Interviewer: The target is the bacterial RNA-binding protein KhpA: MPELVRTIVQALADQPDAVAVTELDRGRMKVIQLKVSSEDLGRVIGRDGRVANAIRALLDAAPGHDRWKLEIVD

The starting nanobody, numbered sequentially along its chain, is: EVQLVESGGGLVQPGGSLRLSCTASGMISGVYGMGWYRQAPGNQRELAATITNKGSTYYADSVKGRFTISRDKNTVYLQMNSLKPEDTAVYYCHLLEFPDWDDVAEYWGQGTQVTVSS

Predicted starting complex, target first:
Amino acid sequence: MPELVRTIVQALADQPDAVAVTELDRGRMKVIQLKVSSEDLGRVIGRDGRVANAIRALLDAAPGHDRWKLEIVD
Amino acid sequence: EVQLVESGGGLVQPGGSLRLSCTASGMISGVYGMGWYRQAPGNQRELAATITNKGSTYYADSVKGRFTISRDKNTVYLQMNSLKPEDTAVYYCHLLEFPDWDDVAEYWGQGTQVTVSS
Repeated sequence: MPELVRTIVQALADQPDAVAVTELDRGRMKVIQLKVSSEDLGRVIGRDGRVANAIRALLDAAPGHDRWKLEIVD
Repeated sequence: EVQLVESGGGLVQPGGSLRLSCTASGMISGVYGMGWYRQAPGNQRELAATITNKGSTYYADSVKGRFTISRDKNTVYLQMNSLKPEDTAVYYCHLLEFPDWDDVAEYWGQGTQVTVSS
């Protein structure tokens, strides 16, 4: 799932080289930490959070036993 | 507005193969991903495979090595080989489009039944 998130966000970003995706294991869930340039933050969140929520919905449909949470840092 | 047209489902014996197709009609703007979700009776809809407009692919572990997603222009294909009874589900084409800087649009197909049974 981290690679899918990175691919989508890099395609959206004006500064794709600044996109960083880190996976953290928090026991009962896995966390995807997404960092983007400050100029891209609004694009990744979207109007009324709709872009971020679309990414979260995609993670909720992830197959297997893993539970994924998206954290957008900065 | 985008419409998704699916085809290719059916009944097949274990070990068999099927190929699903989904064509997006209408205008697609911005970055998008296309793929297939599946839902077995009594289960939640889950992602099976997806391909982005840049050609990156993702597969669920349960289908990896057996399913291959590909794209030709506005049509996405899911080649399903070595089918198992566990693959029995309704398969939904899914499109995620980013038409504007701060917007997203999501589209679903009508679903096609895939049944793997002897």

Designer: All structures and binding effects here are computed from modelled interfaces, not measured.

Interviewer: The first variant is T52A/Y58E, in the binder's CDR2. What do those residues touch, and what happens?

Designer: The starting design has no reliable placement on the target, so neither has a known partner. The pair is predicted to impair binding. The variant cannot be placed either, which leaves the result unexplained, and we keep the starting design.

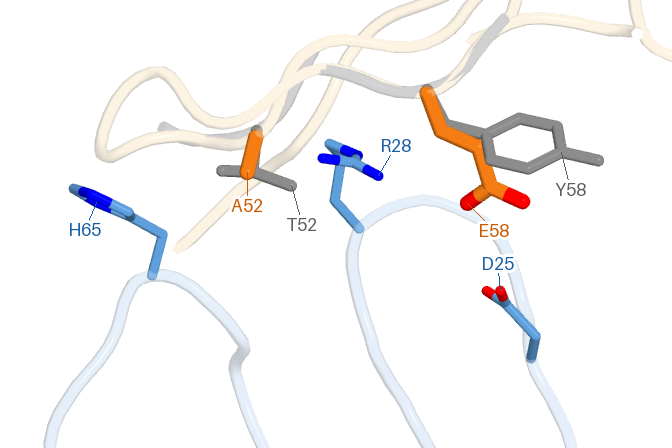
T52A/Y58E near target D25, R28 and H65, with the old binder laid onto the new pose; old side chains are gray, new ones orange and target residues blue. Only one of the repeated predictions is pictured each time, with dashes for its possible hydrogen bonds; the text goes by what most predictions agree on, which may be fewer bonds.

Interviewer: What about G33V in CDR1 with K54H in CDR2?

Designer: Again the old residues have no dependable contacts. These swaps are predicted to improve binding greatly, and this becomes the best design so far. A pose emerges with binder V33 against target I8 and binder H54 grazing target A11. Valine may supply a nonpolar surface for that helix which glycine lacks, though the two swaps share the credit.

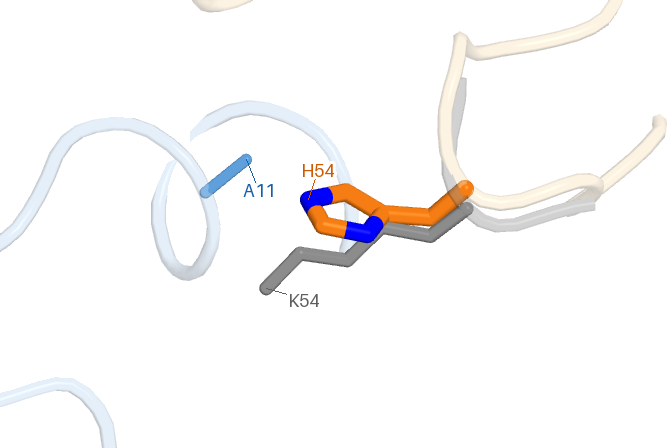
K54H beside target A11.

Interviewer: In CDR3, L96 rests on target A54 and L58, while D103 forms salt bridges with target R47 and R50. How does L96N/D103E fare?

Designer: It is predicted to impair binding severely, and no convincing pose remains. Asparagine puts a polar amide against a nonpolar patch, and glutamate keeps the charge but lengthens its reach. Either could be responsible.

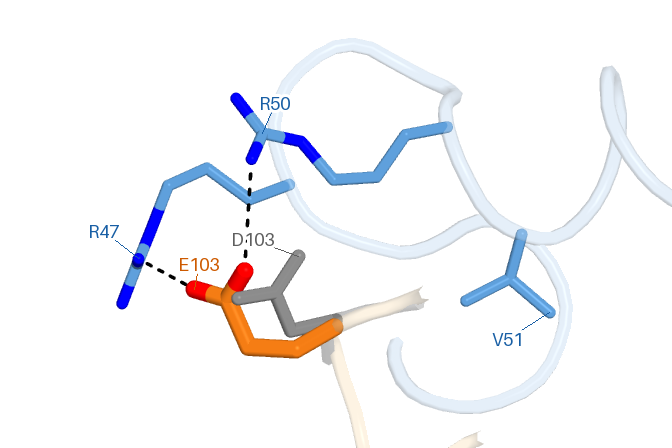
D103E with target R47, R50 and V51.

Interviewer: And Y58R/D102K?

Designer: Binder Y58 lies against target M1 and L4. Binder D102 touches target G46 and R47, holding R47 through both a salt bridge and a backbone hydrogen bond. Here the prediction is sharply impaired binding, with no trustworthy pose. Lysine would plausibly repel the target's arginine, while the new arginine brings charge to a nonpolar contact.

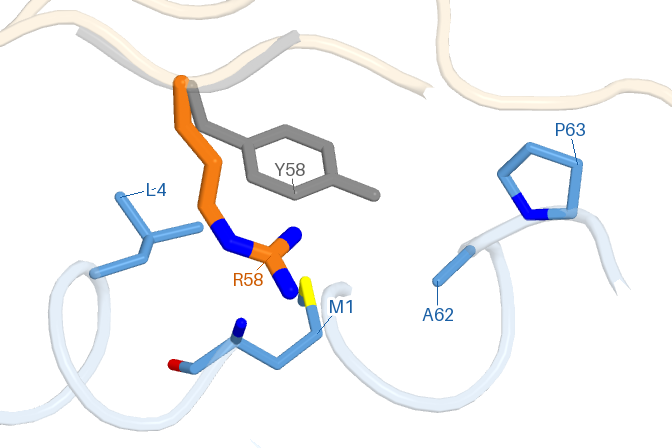
Y58R laid onto the earlier design's pose, near target M1, L4, A62 and P63.

Interviewer: S56 in CDR2 touches target T7, and L96 still sits on target A54 and L58. What does S56Y/L96F do?

Designer: This pair is predicted to improve binding, so both swaps are carried forward. Binder Y56 spreads across target E3, L4 and T7, and F96 keeps the leucine's partners. The aromatic rings probably cover more of the two helices, although their separate contributions are unknown.

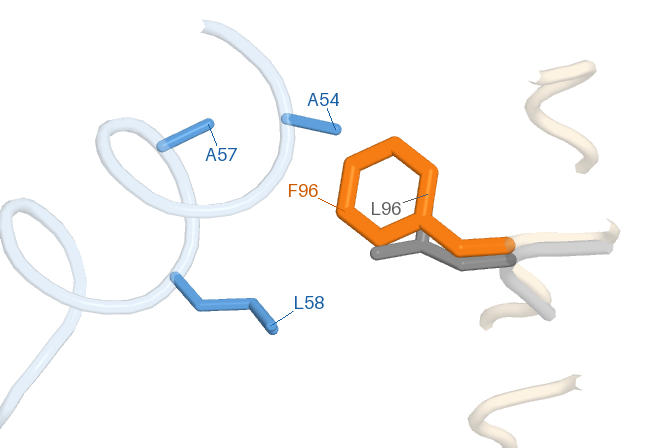
L96F with target A54, A57 and L58.

Interviewer: Suppose we then make F96I/D102N?

Designer: Beforehand, F96 contacts target A54 and L58, and D102 contacts target G46 and R47. Binding is predicted to be heavily impaired. Binder I96 reaches only L58. N102 keeps G46 and the backbone hydrogen bond to R47, but loses its other contact with that arginine. A smaller, branched side chain may fill the patch poorly, and a neutral amide should attract arginine less.

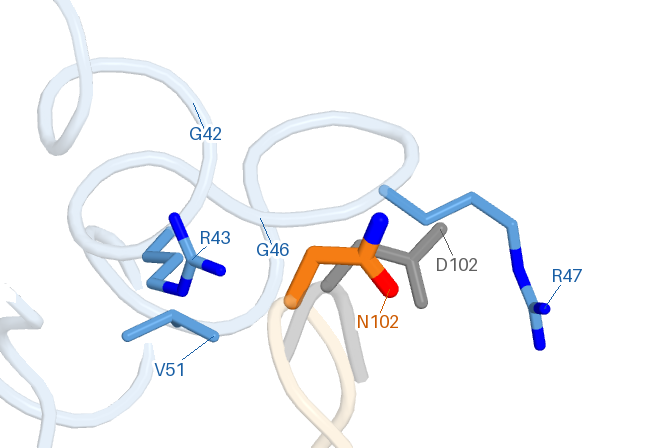
D102N among target G42, R43, G46, R47 and V51.

Interviewer: Neither N53 in CDR2 nor D100 in CDR3 has a lasting contact with the target. What comes of N53S/D100G?

Designer: The swaps are predicted to improve binding, giving a new best design so far. The new residues also stay clear of the target, though binder Y58 gains a contact with target P63. The loops might settle differently, but the contacts offer no real explanation.

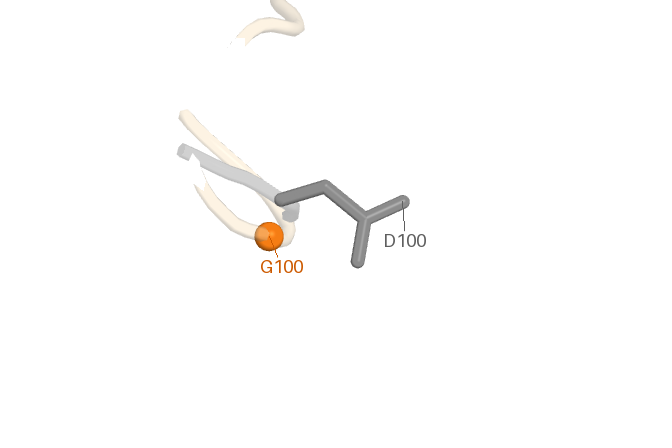
D100G, with no target residue close enough to be drawn.

Interviewer: How about Y56W/F98L?

Designer: Y56 covers target E3, L4 and T7, and F98, in CDR3, nestles among target I8, L12 and V51. The variant is predicted to impair binding drastically, and its placement becomes uncertain. Leucine may underfill the nonpolar site between the helices, or tryptophan may be too bulky at position 56.

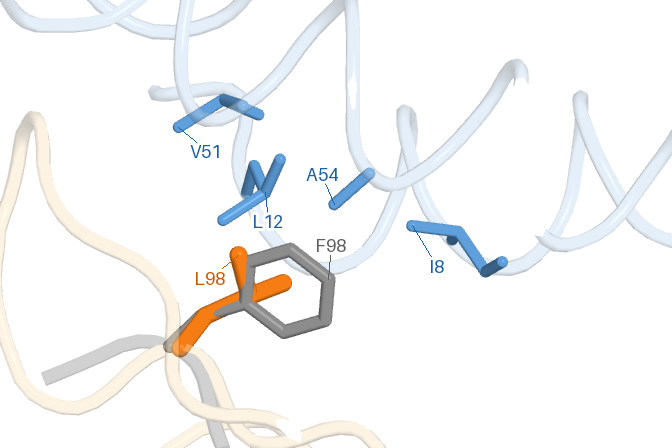
F98L with target I8, L12, V51 and A54.

Interviewer: Y56S/F96L restores the original residues where the rings now meet target E3, L4 and T7, and target A54 and L58. What is the effect?

Designer: The reversal is predicted to impair binding. S56 touches only T7, while L96 retains both partners. Binder V104 picks up target V51, but binder T50 loses target L4 and Y58 loses target P63. This supports the value of the aromatic pair without separating its members.

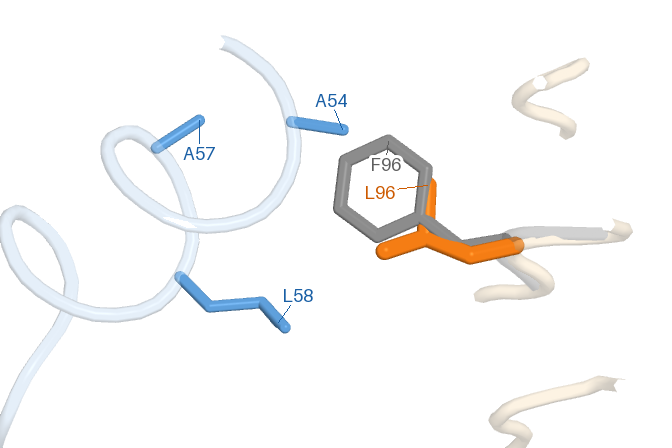
F96L beside target A54, A57 and L58.

Interviewer: What happens with H54N/D103K?

Designer: In the best design so far, H54 leans on target A11 and D103 pairs with target R50. Impaired binding is the prediction. N54 only brushes T7 and A11, and K103 hardly reaches R50, so the salt bridge is gone. Nearby contacts rearrange, with binder F98 trading target I8 for A54. Putting a positive charge beside arginine is a likely cost, and losing the histidine ring may add to it.

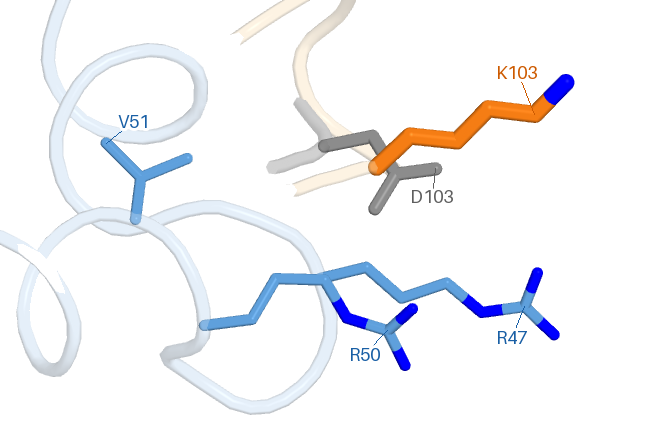
D103K near target R47, R50 and V51.

Interviewer: Also in CDR3, W101 lies against target R43, and V104 against target R50 and A54. Where does W101Y/V104A lead?

Designer: It is predicted to leave binding essentially unchanged, and the swaps are not adopted. Y101 keeps R43 and adds target G42, while A104 touches R50 and V51. Binder F96 gains target A57, and F98 gains A54. Either ring seems able to lie along the arginine, and neighbours may compensate for the smaller alanine.

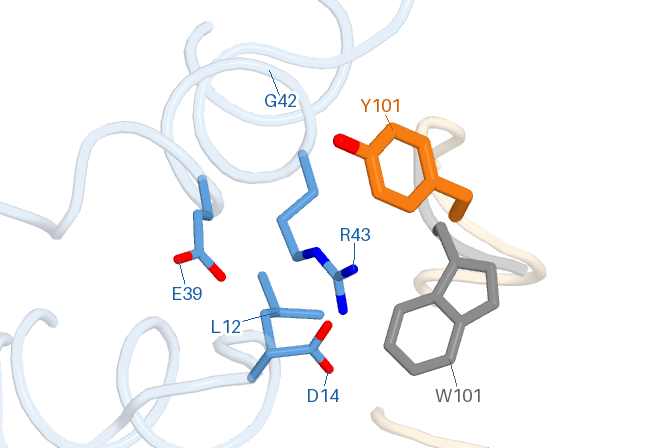
W101Y with target L12, D14, E39, G42 and R43.

Interviewer: And F98W/D102N?

Designer: F98 starts on target I8, L12 and V51. D102 has its contacts with target G46 and R47, including the salt bridge. Together the swaps are predicted to impair binding. W98 keeps the same partners, whereas N102 holds G46 and the backbone hydrogen bond but loses the salt bridge. That points toward the missing charge, though tryptophan could also fit less well.

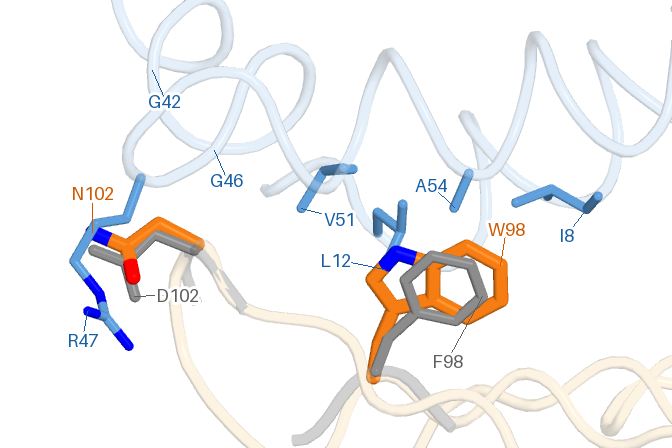
F98W/D102N with target I8, L12, G46, R47 and V51.

Interviewer: F96L/D102Q changes the ring on target A54 and L58, and that same aspartate on target G46 and R47. How does it compare?

Designer: Binding is predicted to be impaired. L96 keeps both partners. Q102 touches target G42, G46 and R47 and preserves the backbone hydrogen bond, but makes no salt bridge, and binder Y58 slips off target P63. An amide may be a poor substitute for the acid, although the smaller residue at 96 could also be responsible.

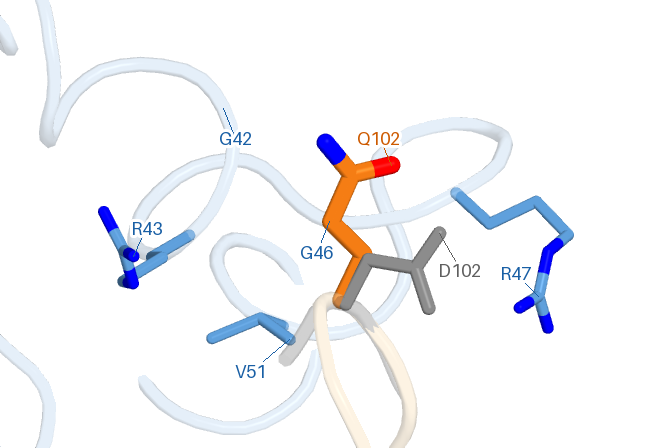
D102Q among target G42, R43, G46, R47 and V51.

Interviewer: What about V33M/F98G?

Designer: V33 and F98 both meet target I8, and F98 also reaches L12 and V51. This variant is predicted to impair binding severely, and it has no reliable pose. Glycine presumably leaves the nonpolar site empty and loosens CDR3, while the longer methionine might crowd I8.

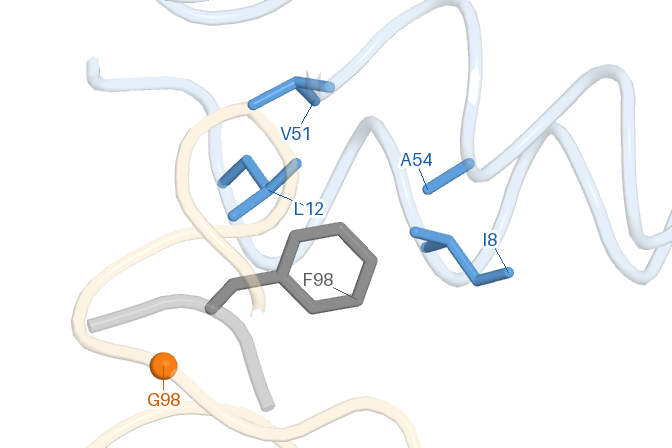
F98G laid onto the earlier design's pose, with target I8, L12, V51 and A54.

Interviewer: V31 in CDR1 sits on target A11 and L12, and Y56 on target E3, L4 and T7. What does V31M/Y56N give?

Designer: The pair is predicted to impair binding. M31 adds target I8, but binder F98 loses it, and Y58 loses target P63. N56 touches only T7. The reduced coverage at 56 is a plausible cause, and methionine may also compete with F98 for space.

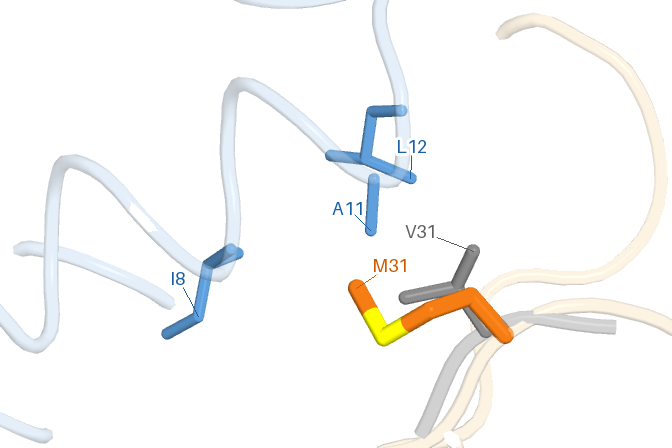
V31M with target I8, A11 and L12.

Interviewer: And V31L/Y56S, starting from those same contacts?

Designer: It is likewise predicted to impair binding. L31 keeps A11 and L12, and binder V104 gains target V51. S56 makes a hydrogen bond to T7 but leaves E3 and L4. That bond apparently does not replace the ring's broad contact, though a cost from leucine cannot be excluded.

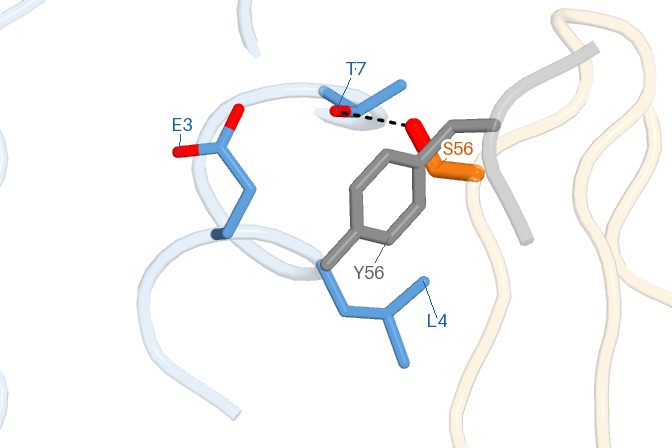
Y56S beside target E3, L4 and T7.

Interviewer: Which design is best overall?

Designer: The one carrying G33V/N53S/K54H/S56Y/L96F/D100G. It is predicted to improve binding greatly over the start, with moderate confidence in its interface.

Its sequence is: EVQLVESGGGLVQPGGSLRLSCTASGMISGVYVMGWYRQAPGNQRELAATITSHGYTYYADSVKGRFTISRDKNTVYLQMNSLKPEDTAVYYCHLFEFPGWDDVAEYWGQGTQVTVSS

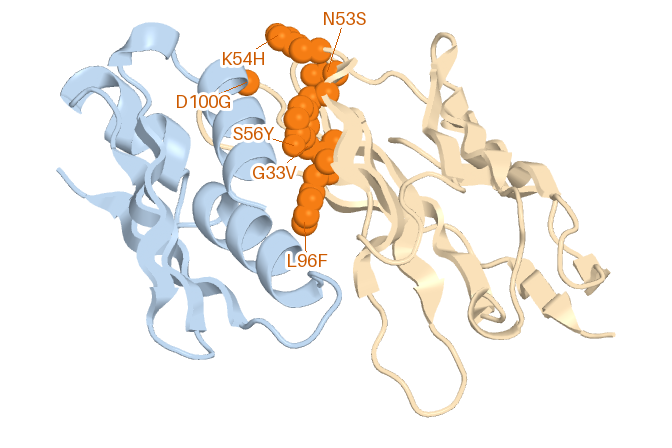
The whole final complex, with the target pale blue, the binder pale orange and side chains that differ from the start as orange spheres.

Interviewer: So what does this target want from a binder?

Designer: The predictions favor nonpolar coverage of its helices. That means binder F98 on target I8, L12 and V51, F96 on A54 and L58, and Y56 across E3, L4 and T7. Compact V31 and V33, along with H54, cover target I8, A11 and L12. Binder Y58 meets target M1 and P63, and framework residues rest on A61 and P63.

Beside that surface, they favor aspartates at binder 102 and 103, facing target R47 and R50. Binder 101 appears to accept tryptophan or tyrosine against target R43, and 104 valine or alanine.

Because every swap comes in a pair, single-position preferences remain inferences. With that caution, the predictions argue against neutralizing or reversing the two aspartates, shrinking the rings at 56, 96 or 98, and assuming that a larger tryptophan at 56 or 98 will do better.